Designing a minibinder against gluconokinase

The target is gluconokinase from Gammaproteobacteria, with the sequence MGKLSIVIMGVTGCGKTTIGKHLAQALSLPFYDADDFHPAANKVKMSRGEPLTDKDRAGWLRTLRALIEANEAEGTSIILACSALKKDYRKTLTVGVSPLFVFLEVSREAAKARLKERSNHYMPVSLVDSQFEVLEKPLEAISINAELPLDEVNRITLDLVKTLLRGT

The starting minibinder is NRSRDLRRFIRYINEAIQAVQEGDRSVSPREVFRLLYKMVSREEFIELLRFFGFSDDEIEEILEELESD

Backbone model:
């Protein structure tokens, strides 16, 4: 059995990028941010605040799945930060691969507060509400309380993932 | 099969994490395994560890620690 890749998921403001980068550095694994893999057309829509359609996401999700597959075929696990909020998105990501999902769970209020503190660009707080409306709680993900202090979330996530990956 | 086993084992792990937190303890692999060992059969615990790729020697060491208390 090959080494598992990790998908760090959750709503905007949960800490996906921060926790994912820390994990990747600690494990010496490549880190990828799913948002970097959107086609240009999607990036334009996102910059305008325009919602993406299922068609817009389908190619993007297949690209991310292929990224996982390609790395695993070469014997490399990756850390991927991806919101992955809907069950169907997670199903697409797992066609032919079996990443471990880690869900960084935060309250709506904590996500909004964190977004305001970290961003110096105009990401609207209402985006958080729309993400919670589409979030389907992942039964297949290790759920981590991401309202804990960041250093503690980093430690817990790293320790659990490191333990589960050590058996590969 | 593998997807079904993954969901089952993840459910056990999340239940153990929640139990550690409800006991006001810091979440760690040791505390999670201690709770898992009590929550599922010995056979299921071994199956879970094998699923995540633990070797027979590693499983034996983990069981020895858990059963010596």
């Amino acid at each position: 059995m090959g080494k598992l890749s990790i998908v760090i998921m959750g709503v905007t403001g949960c800490g996906k990028t921060t926790i994912g980068k820390h994990l990747a550095q600690a494990l010496s694994l490549p880190f990828y941010d799913a948002d970097d893999f959107h086609p240009a057309a999607n990036k334009v829509k996102m910059s305008r605040g325009e919602p993406l359609t299922d068609k817009d996401r389908a190619g993007w999700l297949r690209t991310l799945r292929a990224l996982i597959e390609a790395n695993e075929a070469e014997g490399t696990s990756i850390i991927l930060a991806c919101s992955a909020l809907k069950k169907d998105y997670r199903k697409t990501l797992t066609v032919g691969v079996s990443p471990l999902f880690v869900f960084l769970e935060v309250s709506r209020e904590a996500a909004k507060a964190r977004l305001k503190e970290r961003s110096n660009h105009y990401m609207p707080v209402s985006l958080v509400d729309s993400q919670f409306e589409v979030l389907e709680k992942p039964l297949e993900a290790i759920s981590i309380n991401a309202e804990l202090p960041l250093d503690e979330v980093n430690r817990i996530t790293l320790d659990l993932v490191k333990t589960l990956l050590r058996g590969t | 099969n593998r997807s079904r086993d993954l969901r089952r084992f993840i459910r056990y792990i999340n239940e153990a994490i929640q139990a550690v937190q409800e006991g006001d303890r810091s979440v760690s692999p040791r505390e999670v395994f201690r709770l898992l060992y009590k929550m599922v059969s010995r056979e299921e615990f071994i199956e879970l560890l094998r699923f995540f790729g633990f070797s027979d020697d590693e499983i034996e060491e983990i069981l020895e620690e858990l059963e010596s208390d």

All structures and changes in binding described here are computed predictions, not measurements.

1. If I13A and E58A are introduced, the predicted verdict is severe impairment relative to the parent, meaning the best design so far. In the parent, Ile13 of helix 1 rests against target Leu164, and Glu58 of helix 4 forms a salt bridge with target Arg166. Alanine offers neither the bulk nor the charge, but the mutant has no reliable bound structure to show which loss matters.

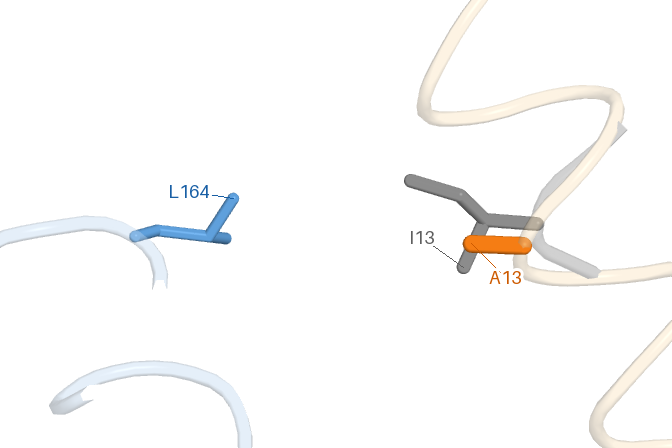
I13A beside target Leu164, with the old side chain gray, the new one orange and target residues blue. Throughout, dashed lines are the polar contacts of just the one model drawn; a bond that most other predictions lack is treated as absent in the text.

2. If R2A, S26A and F33S are tested, the mutant should come out far behind the parent. The binder's Arg2 lies against target Met1, its loop residue Ser26 hydrogen-bonds to target Arg155, and its Phe33, in helix 2, covers target Thr163. All three replacements trim side chains that make contact, and no convincing complex emerges.

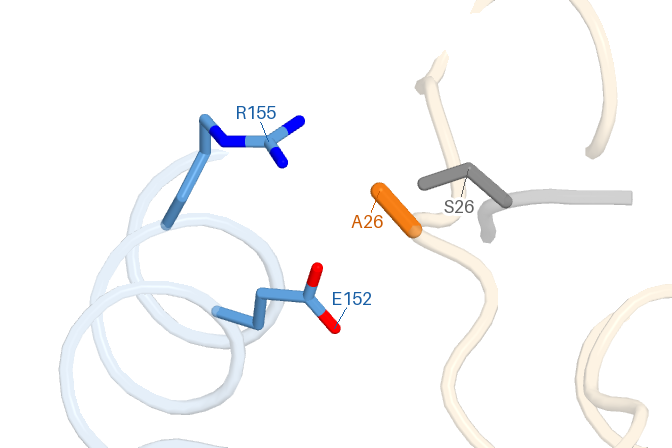
S26A with target Glu152 and Arg155.

3. Against the parent, V32H and F52H are predicted to leave a much poorer binder. Val32 in helix 2 grazes target Leu160, while Phe52 in helix 3 presses on target Leu164. The mutant's placement is uncertain, but polar histidine rings are plausibly poor partners for these leucines.

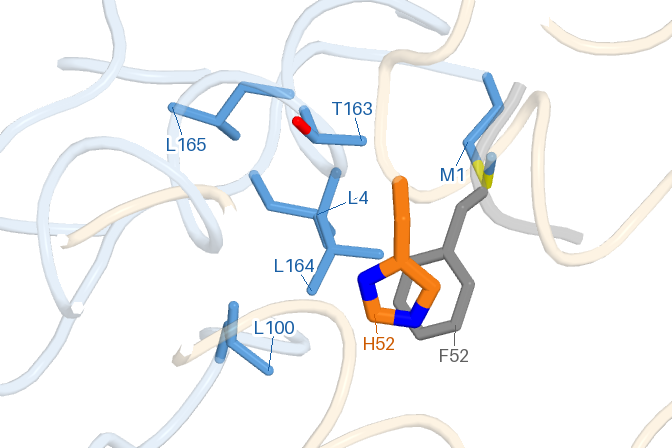
F52H, overlaid on the parent's pose, near target Leu4, Leu100 and Leu164.

4. Introducing I10M, Q21T, F51T and G53V is expected to lower binding sharply. The binder's Ile10 nestles against target Glu140, Ala141 and Ile142, whereas its Gln21, Phe51 and Gly53 only brush target Asn145, Met1 and Gly167, respectively. Position 10 has the most contact to lose, although without a trustworthy model the cause remains open.

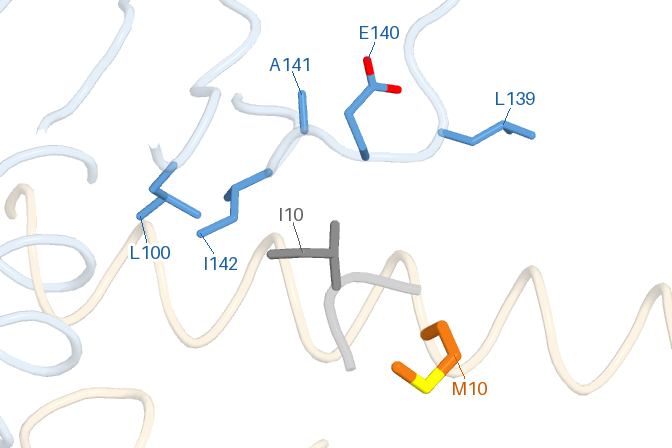
I10M, overlaid on the parent's pose, near target Glu140, Ala141 and Ile142.

5. The computed outcome of N14S, P29M and F33W for engagement of the target is a large loss. Asn14 in helix 1 hydrogen-bonds to the backbone of target Ala141 and Ser143. In helix 2, Pro29 sits against target Asp159, Leu160 and Thr163, and Phe33 also meets Thr163. No dependable pose is found. Serine may be too short for those bonds, and the larger residues may crowd the target helix.

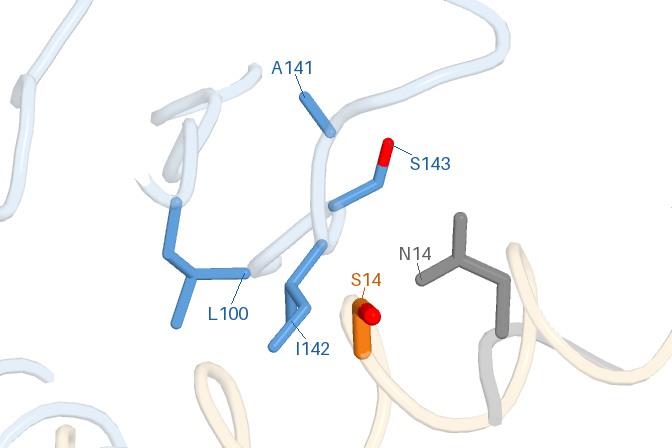
N14S, overlaid on the parent's pose, near target Ala141, Ile142 and Ser143.

6. With F51W and E58Y introduced, predicted affinity holds about steady, and the parent is kept. Binder position 51 loses its faint touch on target Met1. Tyr58 gives up the salt bridge and instead lies against target Arg166 and Gly167. Elsewhere, the binder's Phe54 leaves target Thr163 and Arg166, while its Phe9 reaches target Leu164 and its Arg2 hydrogen-bonds to target Ser98. The salt bridge thus seems dispensable when other contacts compensate.

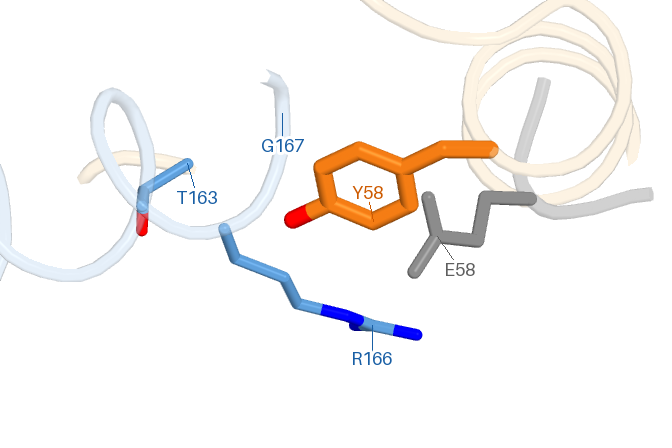
E58Y with target Thr163, Arg166 and Gly167.

7. If I10V and S26P are introduced, the modelled verdict is improvement, and this mutant becomes the parent. Val10 keeps the isoleucine's contacts and adds target Leu100. Pro26 gives up the hydrogen bond to target Arg155, now only skimming it. The binder's Leu6 and Ile17 gain contact with target Ser98 and Leu160, respectively, although its Asn14 loses the bond to target Ala141. Valine may let helix 1 settle more closely, or proline may stiffen the loop.

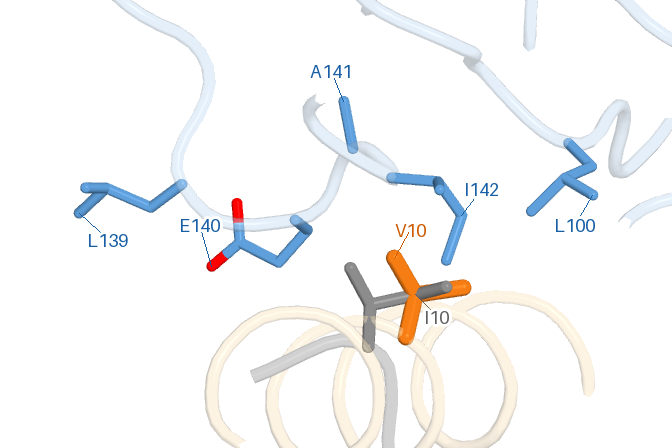
I10V with target Leu100, Glu140, Ala141 and Ile142.

8. If L6F, V32M, F33Y and F54L are tested, the mutant should finish far behind the parent. The binder's Leu6 meets target Ser98, its Val32 lightly touches target Leu160, and its Phe33 and Phe54 lean on target Thr163. The replacements are largely hydrophobic too, yet no credible complex results, suggesting that shape matters as well.

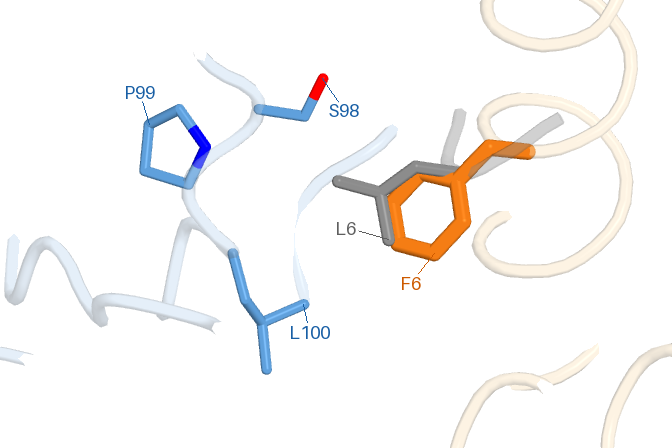
L6F, overlaid on the parent's pose, near target Ser98, Pro99 and Leu100.

9. R2K, F52Y and F54Y are predicted to make a far poorer binder than the parent. The binder's Arg2 contacts target Met1, its Phe52 lies against target Leu4 and Leu164, and its Phe54 against target Thr163. The replacements look conservative, but the binding mode becomes uncertain. One possible cost is burying a tyrosine hydroxyl among leucines that cannot hydrogen-bond to it through their side chains.

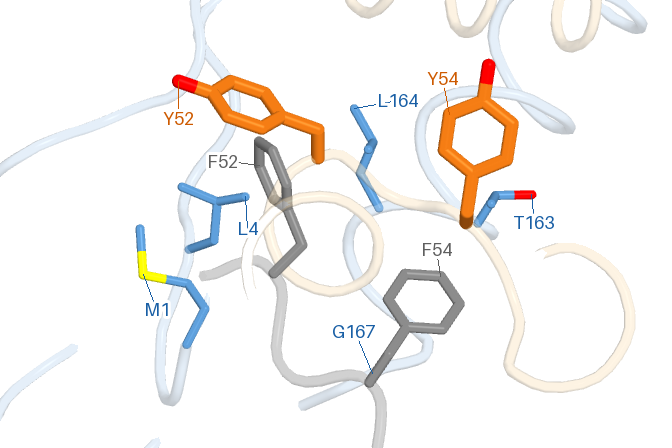
F52Y and F54Y, overlaid on the parent's pose, near target Leu4, Thr163 and Leu164.

10. Introducing R4E, R7E and E65R is expected to leave binding essentially intact, so the parent stays. Binder positions 4 and 65 make no lasting contact before or after, and Glu7 rests on target Glu140 as the arginine does. The binder's Asn14 regains its bond to target Ala141, while its Ile17 loses target Leu160. Charge at position 7 appears to matter little, despite the acidic neighbour.

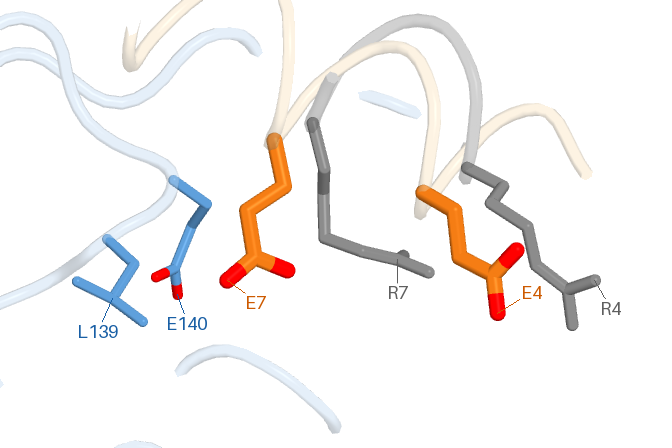
R7E and R4E with target Leu139 and Glu140.

11. The predicted outcome of V27I and F52R is a heavy loss of engagement. The binder's loop residue Val27 hydrogen-bonds through its backbone to target Arg155 and touches target Ile156. Isoleucine could keep that bond, so suspicion falls more on Arg52, which brings a charge to the hydrophobic patch of target Leu4 and Leu164. The modelled complex is too doubtful to confirm this.

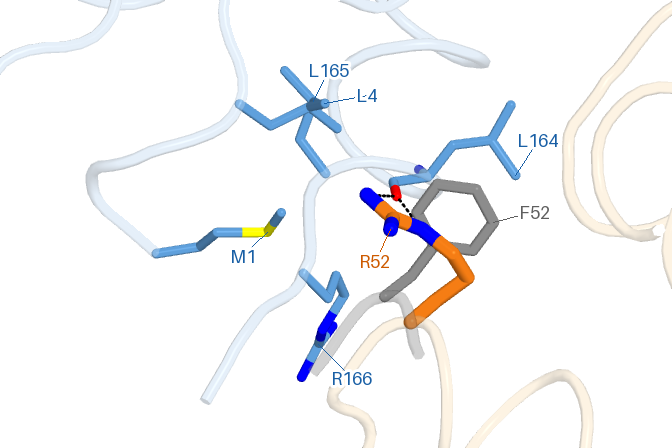
F52R with target Met1, Leu4 and Leu164.

12. With R2Q, Q18Y, V32E and F51P introduced, computed affinity falls steeply. The binder's Arg2 and Phe51 both contact target Met1, the latter also through a backbone hydrogen bond. Its Gln18 and Val32 graze target Ser143 and Leu160. No reliable pose remains. Proline could distort helix 3, and glutamate is an unlikely partner for leucine.

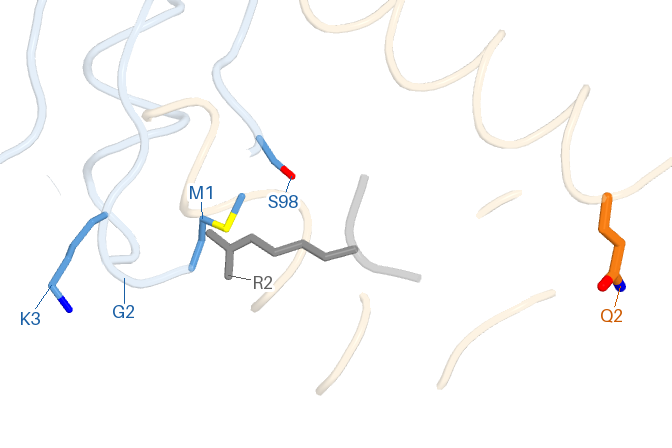
R2Q, overlaid on the parent's pose, near target Met1, Gly2 and Lys3.

13. If V10E and P26E are introduced, the predicted verdict is major impairment. The mutant cannot be placed with confidence, but the parent suggests why. Glu10 would bring a charge between target Leu100 and Ile142, close to target Glu140. Glu26, replacing a proline that skims target Arg155, could also be repelled by nearby target Glu152.

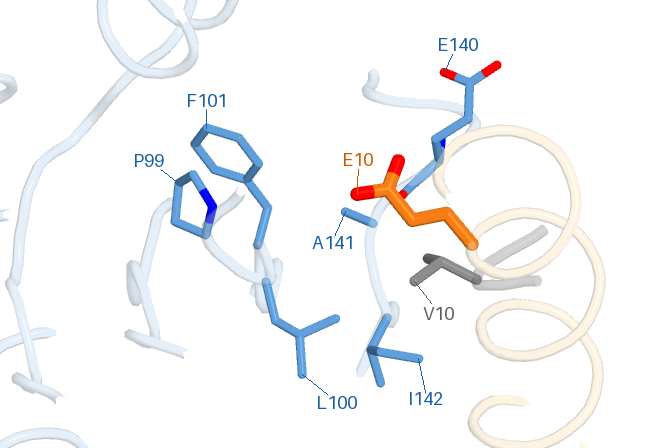
V10E, overlaid on the parent's pose, near target Leu100, Glu140 and Ile142.

14. If S3R, D24G and P29A are tested, the mutant should come out ahead, and it becomes the parent. Where the binder's Ser3 only brushes target Ser98, the longer Arg3 hydrogen-bonds to the side chain and backbone of target Thr94. Position 24 makes no stable contact either way. Ala29, which unlike proline has a backbone NH, hydrogen-bonds to target Asp159 and stays against Thr163. Target Leu160 now meets the binder's Val32 instead. The new hydrogen bonds plausibly share the credit.

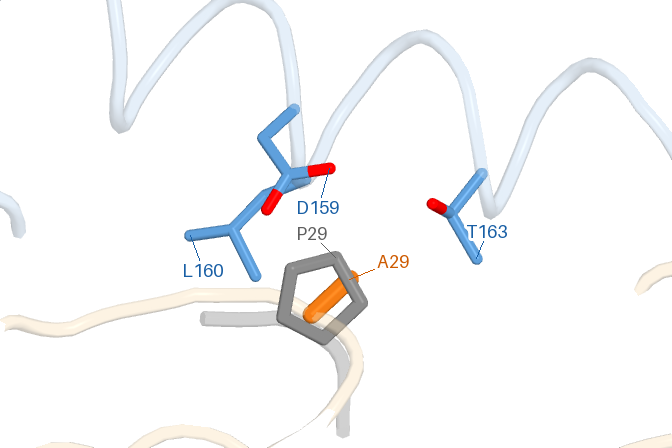
P29A with target Asp159, Leu160 and Thr163.

15. Against the parent, R7E, P26K, L35Q and D69E are predicted to give a better binder, and all are carried forward. Pro26 only grazes target Glu152 and Arg155, whereas Lys26 forms a salt bridge with Glu152. Glu7 keeps its contact with target Glu140, and binder positions 35 and 69 remain without steady partners. The salt bridge is the likeliest source of the gain, though it is not tested alone.

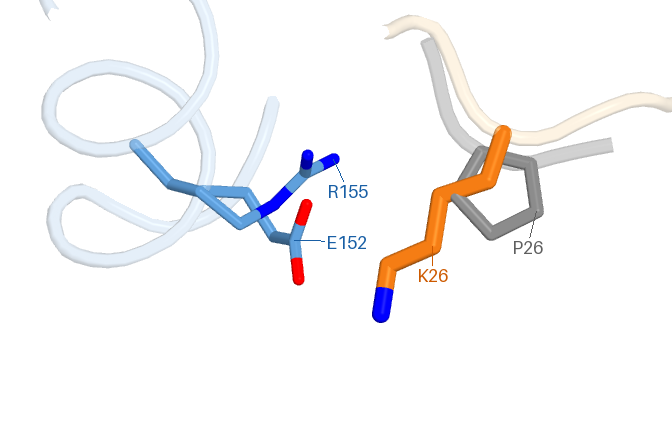
P26K with target Glu152 and Arg155.

16. Introducing R3M, Q18H and F54V is expected to lower binding greatly, so the parent is retained. The binder's Met3 abandons target Thr94 and scarcely reaches target Glu140. Its Val54 loses the ring's contact with target Arg166, and position 18 stays uninvolved. Helix 1 seems to shift: Leu6 leaves target Ser98, Val10 leaves target Ile142, and Glu7 comes close to the like charge of target Glu140.

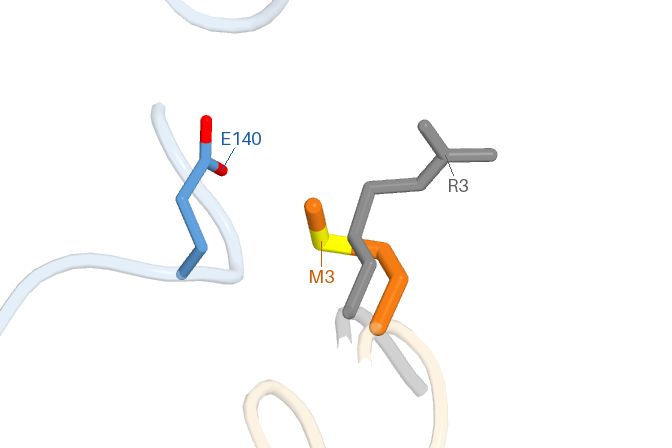
R3M, with the parent overlaid on the mutant's pose, near target Glu140.

The best design is mutant 15, which carries S3R, R7E, I10V, D24G, S26K, P29A, L35Q and D69E. It has a confidently modelled interface and is predicted to bind far better than the starting design.

Its sequence is NRRRDLERFVRYINEAIQAVQEGGRKVSAREVFRQLYKMVSREEFIELLRFFGFSDDEIEEILEELESE

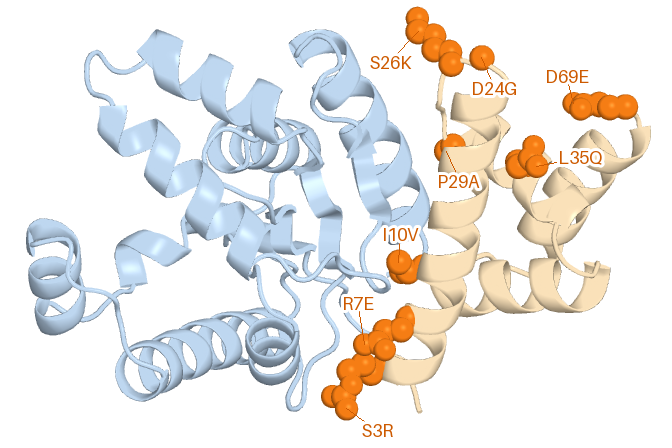
The final complex, with the target pale blue, the binder pale orange and side chains that differ from the start as orange spheres.

The predictions favor a hydrophobic centre: binder Val10 and Ile13 against target Ile142, Ile13 and Phe52 against target Leu164, Val32 against target Leu160, and Phe33 against target Thr163. Around it, they favor binder Arg3 reaching target Thr94, Asn14 bonding to the backbone of target Ser143, Lys26 pairing with target Glu152, and Phe54 lying on target Arg166. The binder's backbone contributes too, with Val27 bonding to target Arg155 and a small Ala29, with its free NH, to target Asp159. Binder positions 4, 7, 35, 58, 65 and 69 appear more forgiving.

The predictions argue against charged or polar side chains at binder positions 10, 32 and 52, and against replacing Phe33 or Phe54. Because every mutant combines several replacements, these preferences are inferences rather than isolated effects.